The target was an archaeal metallopeptidase domain-containing protein.

Target sequence: MTIGTNQRRLSSSENFDEVFELVKTATEQSLGKHRAGLTLVLGDIPNSVGAFHEMGSNAIVMNRNLLKIIERLAKSRTSKNAYVFMILLHEYLHSLGYTDDRQVRLLGKRITNEFLGGKHIAAEMAVRPLDQFFPDLPKYSVFRDKGQFETIRRFDSSSTPYIA

Starting minibinder sequence: MEEEEEVFVDIDEFDEVKERMQDYLQELLKKHGLDIDPRSFTISSVYPSFSIEHLAREVLRFMIDYFKAKYGVDISEEELEEILREALEEQ

Backbone model:
């Protein structure tokens, strides 16, 4: 059992690729499942949407603006990395063929409890509204009338700084 | 200074609304000649809204904009409002 090691690995993660490797490890340890070939992309999408994935595609798209807001609101690297872990785990489970959102939230909580132990904040984020963890979040929610697919960029840890 | 308890979206209630929106959207897409399951586009909602209607509208518009961009389907505002009304079970 390496729960304490996994907690330290998450809190010390400095980029999306490191967090995503932990998501894949946690999922393999819990379900025995693995998917290769996914690319993390930052996109301009409505702030009610944290991420999305098209089944069968090679990309998980994360909300760029929301990430910057969370970065501003998070009081620790642990809480910021927990958000990234939760949102990536959710879409990763979808990419493995789990289509029901409720099932994915509960499975994500289980996987996170097994990997990070106890009631780690990431497990609770998987099943609760995000503004329970970042209460100032609604102050930064900006609604726009049209879609925000104007720019989608491939995330590369060497070209997109991630400070935690 | 007076603090109010924040009202949070009921996630299970929203899931049911989203499922209904996806069903109505699938039927509408069929009318436009597209055999697409909207559930193939998975969305992680983060629930910053204080109402299910607002969240449902944002998510539905996002899905419609995505399908327009990808498949060129032109779904009208009236069609969007009908899906939203049906999914929310308007009284």
């Amino acid at each position: 059992m390496t729960i304490g090691t996994n907690q330290r690995r998450l809190s010390s993660s400095e980029n999306f690729d490191e967090v995503f490797e932990l998501v894949k490890t946690a999922t393999e340890q819990s379900l025995g499942k693995h998917r290769a070939g996914l690319t993390l992309v930052l996109g301009d999408i409505p702030n009610s949407v944290g991420a999305f994935h098209e089944m069968g595609s090679n990309a998980i798209v994360m909300n760029r603006n929301l990430l910057k807001i969370i970065e501003r609101l998070a009081k620790s690297r642990t809480s910021k990395n927990a958000y990234v872990f939760m949102i990536l785990l959710h879409e990763y489970l979808h990419s493995l063929g789990y289509t029901d959102d409720r099932q994915v939230r509960l499975l994500g909580k289980r996987i996170t409890n097994e990997f990070l132990g106890g009631k780690h904040i990431a497990a609770e984020m998987a099943v609760r509204p995000l503004d329970q963890f970042f209460p100032d979040l609604p102050k930064y929610s900006v609604f726009r009338d049209k879609g925000q697919f104007e720019t989608i960029r491939r995330f590369d840890s060497s070209s997109t700084p991630y400070i935690a | 200074m007076e603090e109010e308890e924040e009202v949070f979206v009921d996630i299970d209630e929203f899931d049911e609304v989203k499922e209904r929106m996806q069903d109505y959207l699938q039927e509408l897409l069929k009318k436009h000649g597209l055999d697409i399951d909207p559930r193939s586009f998975t969305i992680s909602s983060v629930y910053p809204s204080f109402s299910i209607e607002h969240l449902a509208r944002e998510v539905l518009r996002f899905m419609i904009d995505y399908f327009k961009a990808k498949y060129g389907v032109d779904i009208s505002e009236e069609e969007l409002e009908e899906i939203l009304r049906e999914a929310l079970e308007e009284q």

All structures and effects on binding described here came from computational prediction, and none from laboratory measurement.

The binder bearing isoleucine in place of Phe8 was predicted to engage the target less tightly than the starting design, which remained the current lead. From a binder loop, the phenyl ring had rested against target Asp131 and Gln132. Isoleucine made no lasting contact, suggesting that this surface needed a broader side chain.

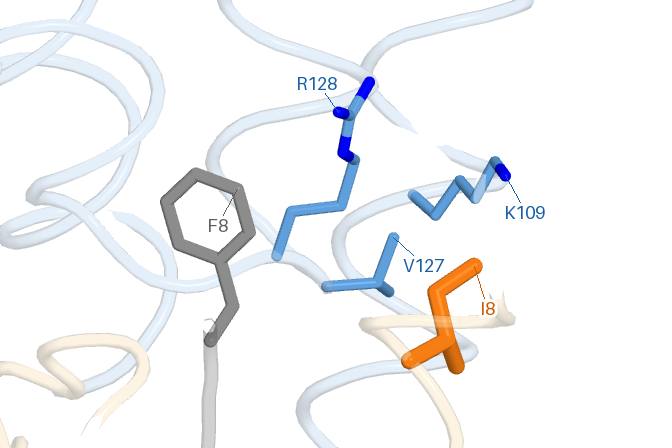
Isoleucine (orange) in place of binder Phe8 (gray, old binder overlaid on the new pose), with target Lys109, Val127 and Arg128 (blue). In every panel, a dashed line is a polar contact in that particular model; the text goes by what most predictions agree on, which may be fewer bonds.

With methionine in place of Phe8, isoleucine in place of Phe50 and tyrosine in place of Phe62, predicted binding trailed that of the current lead. In the binder's loops, Met8 exchanged target Asp131 and Gln132 for Pro129, and Ile50 lost target Pro138. On the second helix, Tyr62 kept target Ile45, Pro46 and Phe52 but lost Val49. Any of these losses could have contributed.

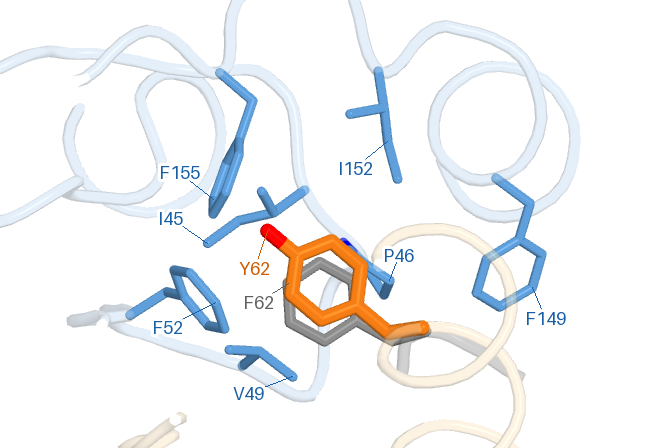
Tyrosine in place of binder Phe62, with target Ile45, Pro46, Val49 and Phe52.

Alanine in place of Ser44 gave better predicted binding, and this variant became the current lead. On the binder's strand, alanine kept the backbone hydrogen bonds to target Gly50, Ala51 and Glu91. It gave up the hydroxyl's bond to Glu91, but its close contacts extended from target Ala51 and Ile87 to His90 and Glu91. A snug methyl group apparently suited this site better than a polar one.

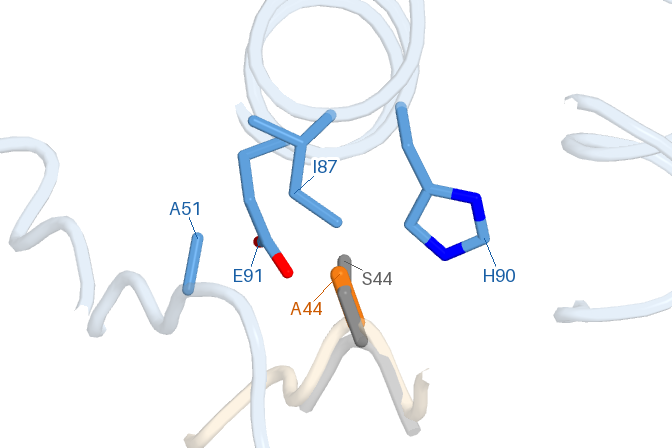
Alanine in place of binder Ser44, with target Ala51, Ile87, His90 and Glu91.

When isoleucine was introduced in place of Val59, predicted affinity was about maintained, and the current lead stood. The longer side chain reached from the second helix to target Ser48, which valine had not steadily touched. Binder Ser49 gained hydrogen bonds to target Asp131, while binder Pro48 lost target Leu137, with no evident net benefit.

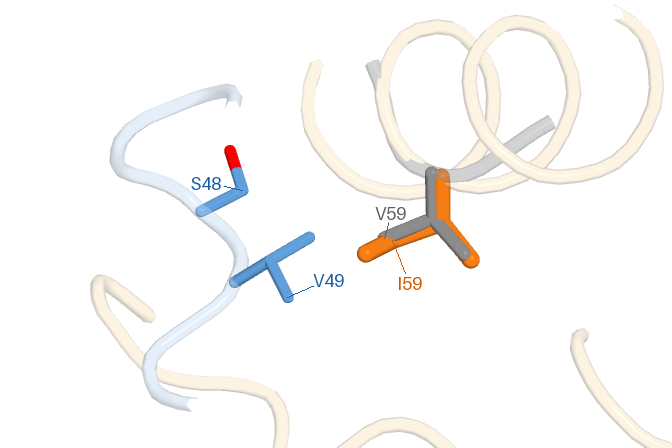
Isoleucine in place of binder Val59, with target Ser48 and Val49.

If the binder took on leucine in place of Val46 and serine in place of Tyr47, its engagement was expected to be severely impaired. In the loop following the strand, Leu46 shifted its side-chain contacts from target Ser48 and Leu66 to Gly50, Tyr83 and Ile87, retaining Leu130. Ser47 lost tyrosine's contact with target Pro129 and only grazed Asp131. The larger leucine may have fitted poorly, although neither change was tested alone.

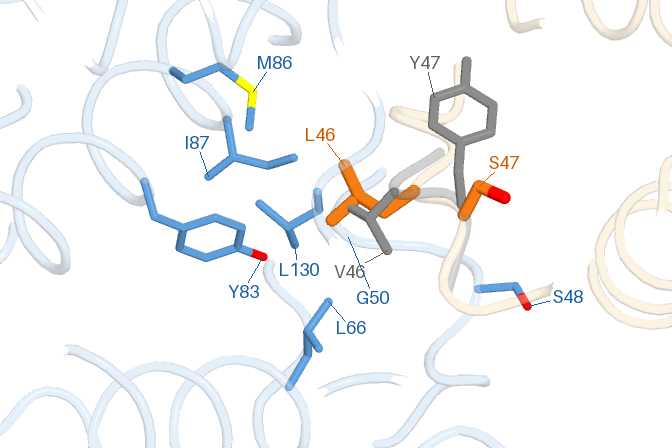
Leucine in place of binder Val46 and serine in place of Tyr47, with target Ser48, Leu66, Tyr83, Ile87 and Leu130.

The binder bearing serine in place of Ala44 and asparagine in place of Glu58 was predicted to engage less tightly than the current lead. On the second helix, Asn58 preserved the hydrogen bond to target Ser48. Ser44 regained its side-chain bond to target Glu91 but lost the close fit against His90 and Glu91. Given the earlier single change, this reversion probably contributed.

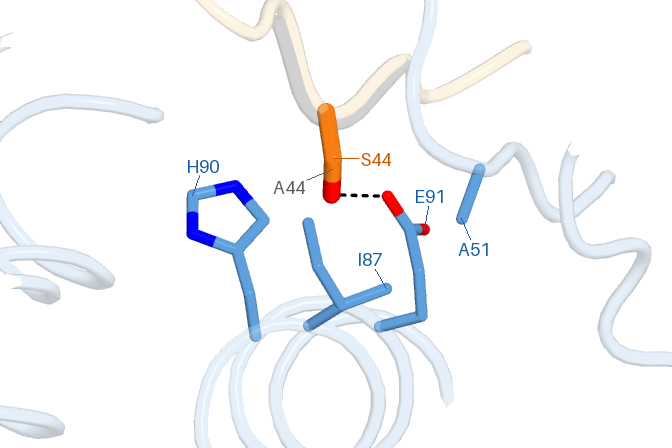
Serine in place of binder Ala44, with target Ala51, Ile87, His90 and Glu91.

With tryptophan in place of Ile11, tyrosine in place of Phe41 and threonine in place of Val59, modelled binding fell behind that of the current lead. On the first helix, Trp11 kept target Arg105 but lost Arg128 and Pro129, and binder Phe8 lost its contacts, perhaps because the bulky indole disturbed this patch. On the strand, Tyr41 left target Phe52 to hydrogen-bond with Glu54. Thr59, like valine, made no steady contact.

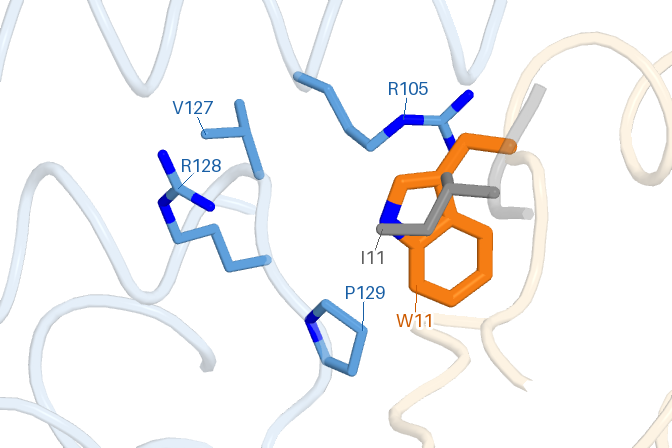
Tryptophan in place of binder Ile11, with target Arg105, Val127, Arg128 and Pro129.

Serine in place of Thr42, together with histidine in place of Asp65, gave worse predicted binding. On the strand, Ser42 kept its backbone pairing with target His53 and added a hydrogen bond to His94, but lost Met55 and the side-chain bond to the His53 backbone. His65 newly bonded from the second helix to the backbone of target Phe149. The missing threonine methyl group may have outweighed these gains.

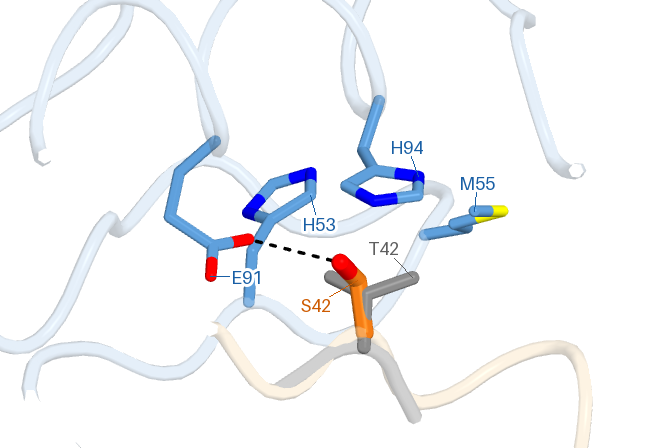
Serine in place of binder Thr42, with target His53, Met55, Glu91 and His94.

With arginine in place of Tyr71, computed affinity was essentially unchanged, and the current lead was retained. Both side chains only brushed target Glu54 from the second helix. The added positive charge formed no salt bridge, consistent with a peripheral position.

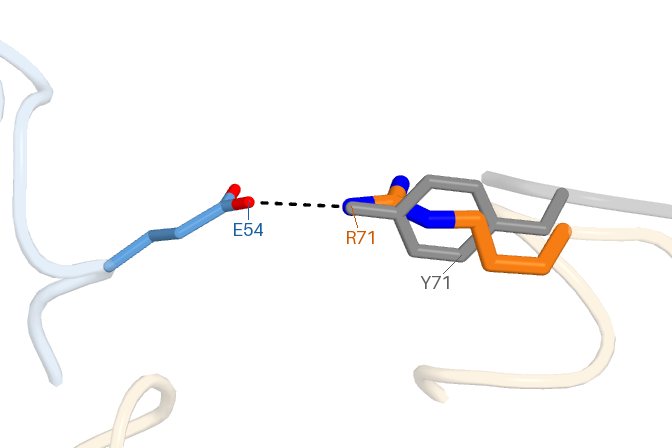
Arginine in place of binder Tyr71, with target Glu54.

Were the binder to carry glutamate in place of Asp12, isoleucine in place of Lys70 and threonine in place of Tyr71, its engagement was expected to weaken. On the first helix, Glu12 kept the salt bridge to target Arg102 but lost that to Arg105. On the second, Ile70 could not reproduce lysine's salt bridge to target Glu54, and Thr71 made no steady contact. Reduced charge pairing was a plausible cause.

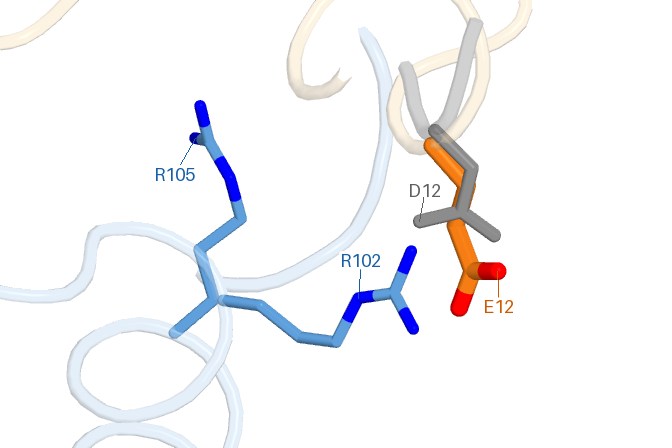
Glutamate in place of binder Asp12, with target Arg102 and Arg105.

The binder bearing valine in place of Ile11, aspartate in place of Thr42 and methionine in place of Glu58 was predicted to engage far less tightly than the current lead. The shorter Val11 lost target Arg128 and Pro129, and Met58 lost the hydrogen bond to target Ser48. Asp42 put a negative charge near target Glu91 and Asp101, where threonine had hydrogen-bonded to Glu91. Repulsion probably compounded the other losses.

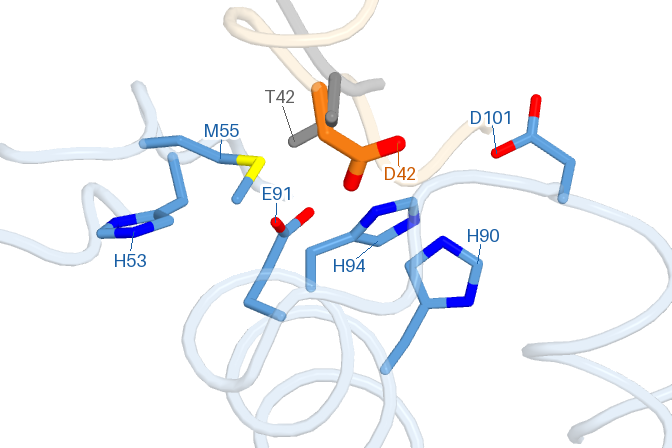
Aspartate in place of binder Thr42, with target His53, Met55, Glu91, His94 and Asp101.

With alanine in place of Glu16, serine in place of Tyr47 and phenylalanine in place of Tyr66, predicted binding surpassed that of the current lead, and all three changes were carried forward. Ser47 stayed against target Pro129 and gained backbone hydrogen bonds to Leu130 and Asp131. Ala16, on the first helix, shed a marginal contact with target Arg102, while Phe66, on the second, still touched target Glu54 without a hydrogen bond. The new backbone pairing may have helped. Ser47 had not formed it beside Leu46, casting further suspicion on that leucine.

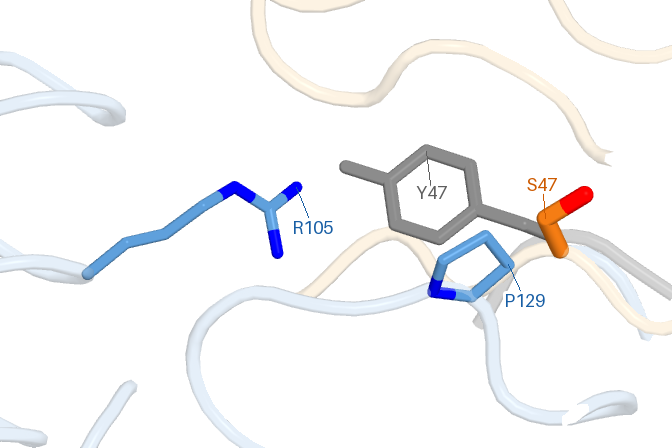
Serine in place of binder Tyr47, with target Arg105 and Pro129.

Arginine in place of Ile11, phenylalanine in place of Lys18 and lysine in place of Phe41 gave far worse predicted binding. Arg11 brought a like charge close to target Arg105 and lost Arg128 and Pro129. Phe18, also on the first helix, forfeited the salt bridge to target Asp101. Lys41 traded target Phe52 for a salt bridge to Glu54, which apparently could not compensate.

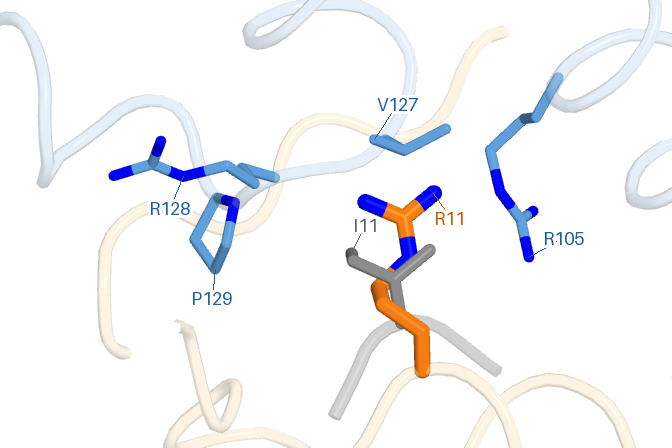
Arginine in place of binder Ile11, with target Arg105, Val127, Arg128 and Pro129.

When glutamate was introduced in place of Asp15 and leucine in place of Glu58, predicted affinity worsened sharply. On the first helix, Glu15 kept the salt bridge to target Arg105 but pressed against the like-charged Asp101. Leu58 could not hydrogen-bond to target Ser48, and binder Ser47 lost its hold on target Pro129 and Asp131. As with methionine, a nonpolar residue at binder position 58 may have loosened this region.

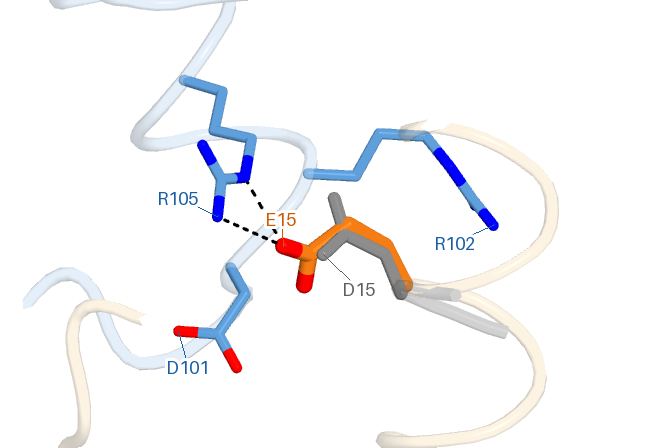
Glutamate in place of binder Asp15, with target Asp101, Arg102 and Arg105.

If the binder took on glutamate in place of Ala44 and asparagine in place of Lys70, its engagement was expected to be greatly impaired. Glu44 gained a hydrogen bond to target His90 and a salt bridge to Arg105, but lost the close fit against Ala51 and Glu91. Asn70 lost the salt bridge to target Glu54. A long, charged side chain probably suited the alanine site poorly, though its effect was not isolated.

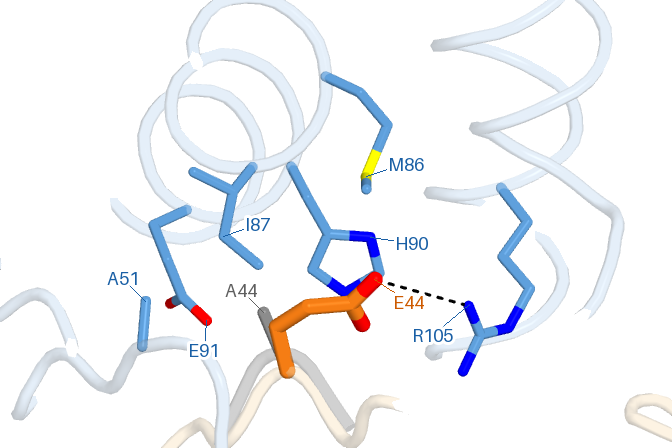
Glutamate in place of binder Ala44, with target Ala51, Ile87, His90, Glu91 and Arg105.

The binder bearing glutamine in place of Pro48 and glycine in place of Ser49 was predicted to engage more tightly than the current lead, and replaced it. Gln48 kept target Leu137 and exchanged Ser48 for Asn47. Gly49 gave up target Pro138 and formed a backbone hydrogen bond to Asp131. Greater backbone freedom may have let this binder loop settle against the target.

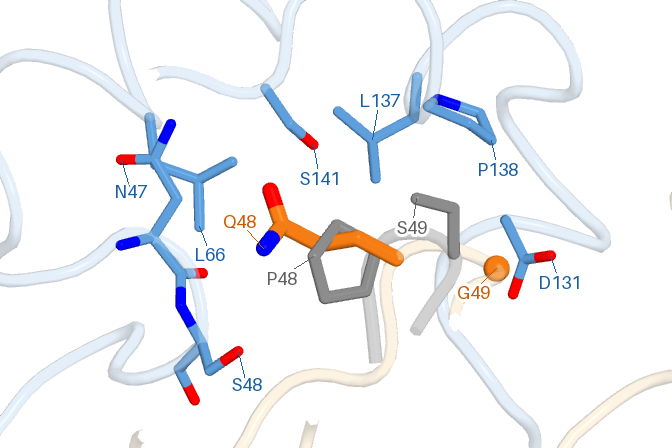
Glutamine in place of binder Pro48 and glycine in place of Ser49, with target Asn47, Ser48, Asp131, Leu137 and Pro138.

With glutamate in place of Phe8, arginine in place of Ser40 and proline in place of Val46, modelled binding fell far short of the current lead's. Glu8 lost target Pro129, Asp131 and Gln132. Arg40, just before the strand, added a hydrogen bond to the backbone of target Met55. Pro46, lacking an amide hydrogen, lost the backbone bond to target Ser48. The losses at binder positions 8 and 46 probably dominated.

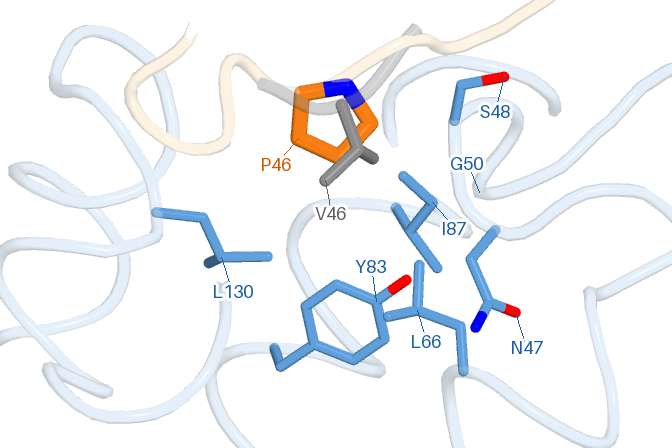
Proline in place of binder Val46, with target Ser48, Gly50, Ile87 and Leu130.

Leucine in place of Val46, combined with arginine in place of Ala69, gave far worse predicted binding. Leu46 again reached target Tyr83 and Ile87 at the expense of side-chain contact with Ser48, and binder Ser47 lost its backbone bond to target Asp131. On the second helix, Arg69 lost alanine's contact with target Phe149. The repeated decline suggested that leucine was too large here.

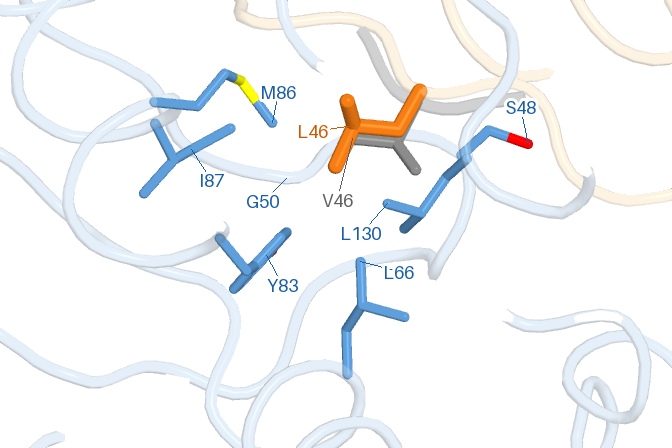
Leucine in place of binder Val46, with target Ser48, Gly50, Tyr83, Ile87 and Leu130.

The best design overall carried Ala16, Ala44, Ser47, Gln48, Gly49 and Phe66. It had a confidently modelled interface and was predicted to bind far better than the starting design.

Final sequence: MEEEEEVFVDIDEFDAVKERMQDYLQELLKKHGLDIDPRSFTIASVSQGFSIEHLAREVLRFMIDFFKAKYGVDISEEELEEILREALEEQ

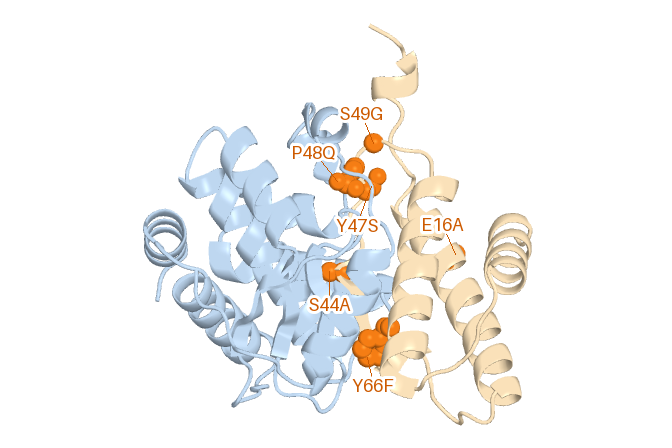
The final complex, with the target pale blue, the binder pale orange and side chains differing from the start as orange spheres.

The predictions favored a binder strand paired with the target's backbone from Gly50 to His53, with threonine at position 42 and a small, nonpolar alanine at 44 against target Ile87, His90 and Glu91. In the following binder loop they favored valine at 46, then serine, glutamine and glycine, with backbone bonds to target Asp131. On the binder's flanks, they favored aromatic Phe8 and aliphatic Ile11 around target Pro129, and Phe62 on the hydrophobic patch at target Val49 and Phe52. The preferred polar pairings joined binder Asp15, Lys18, Glu58 and Lys70 to target Arg105, Asp101, Ser48 and Glu54, respectively.

Although mostly inferred from combined changes, the features the predictions disfavored were acidic residues at binder positions 42 and 44, leucine or proline at 46, positive charge at 11, nonpolar residues at 58, and loss of the ring at 8.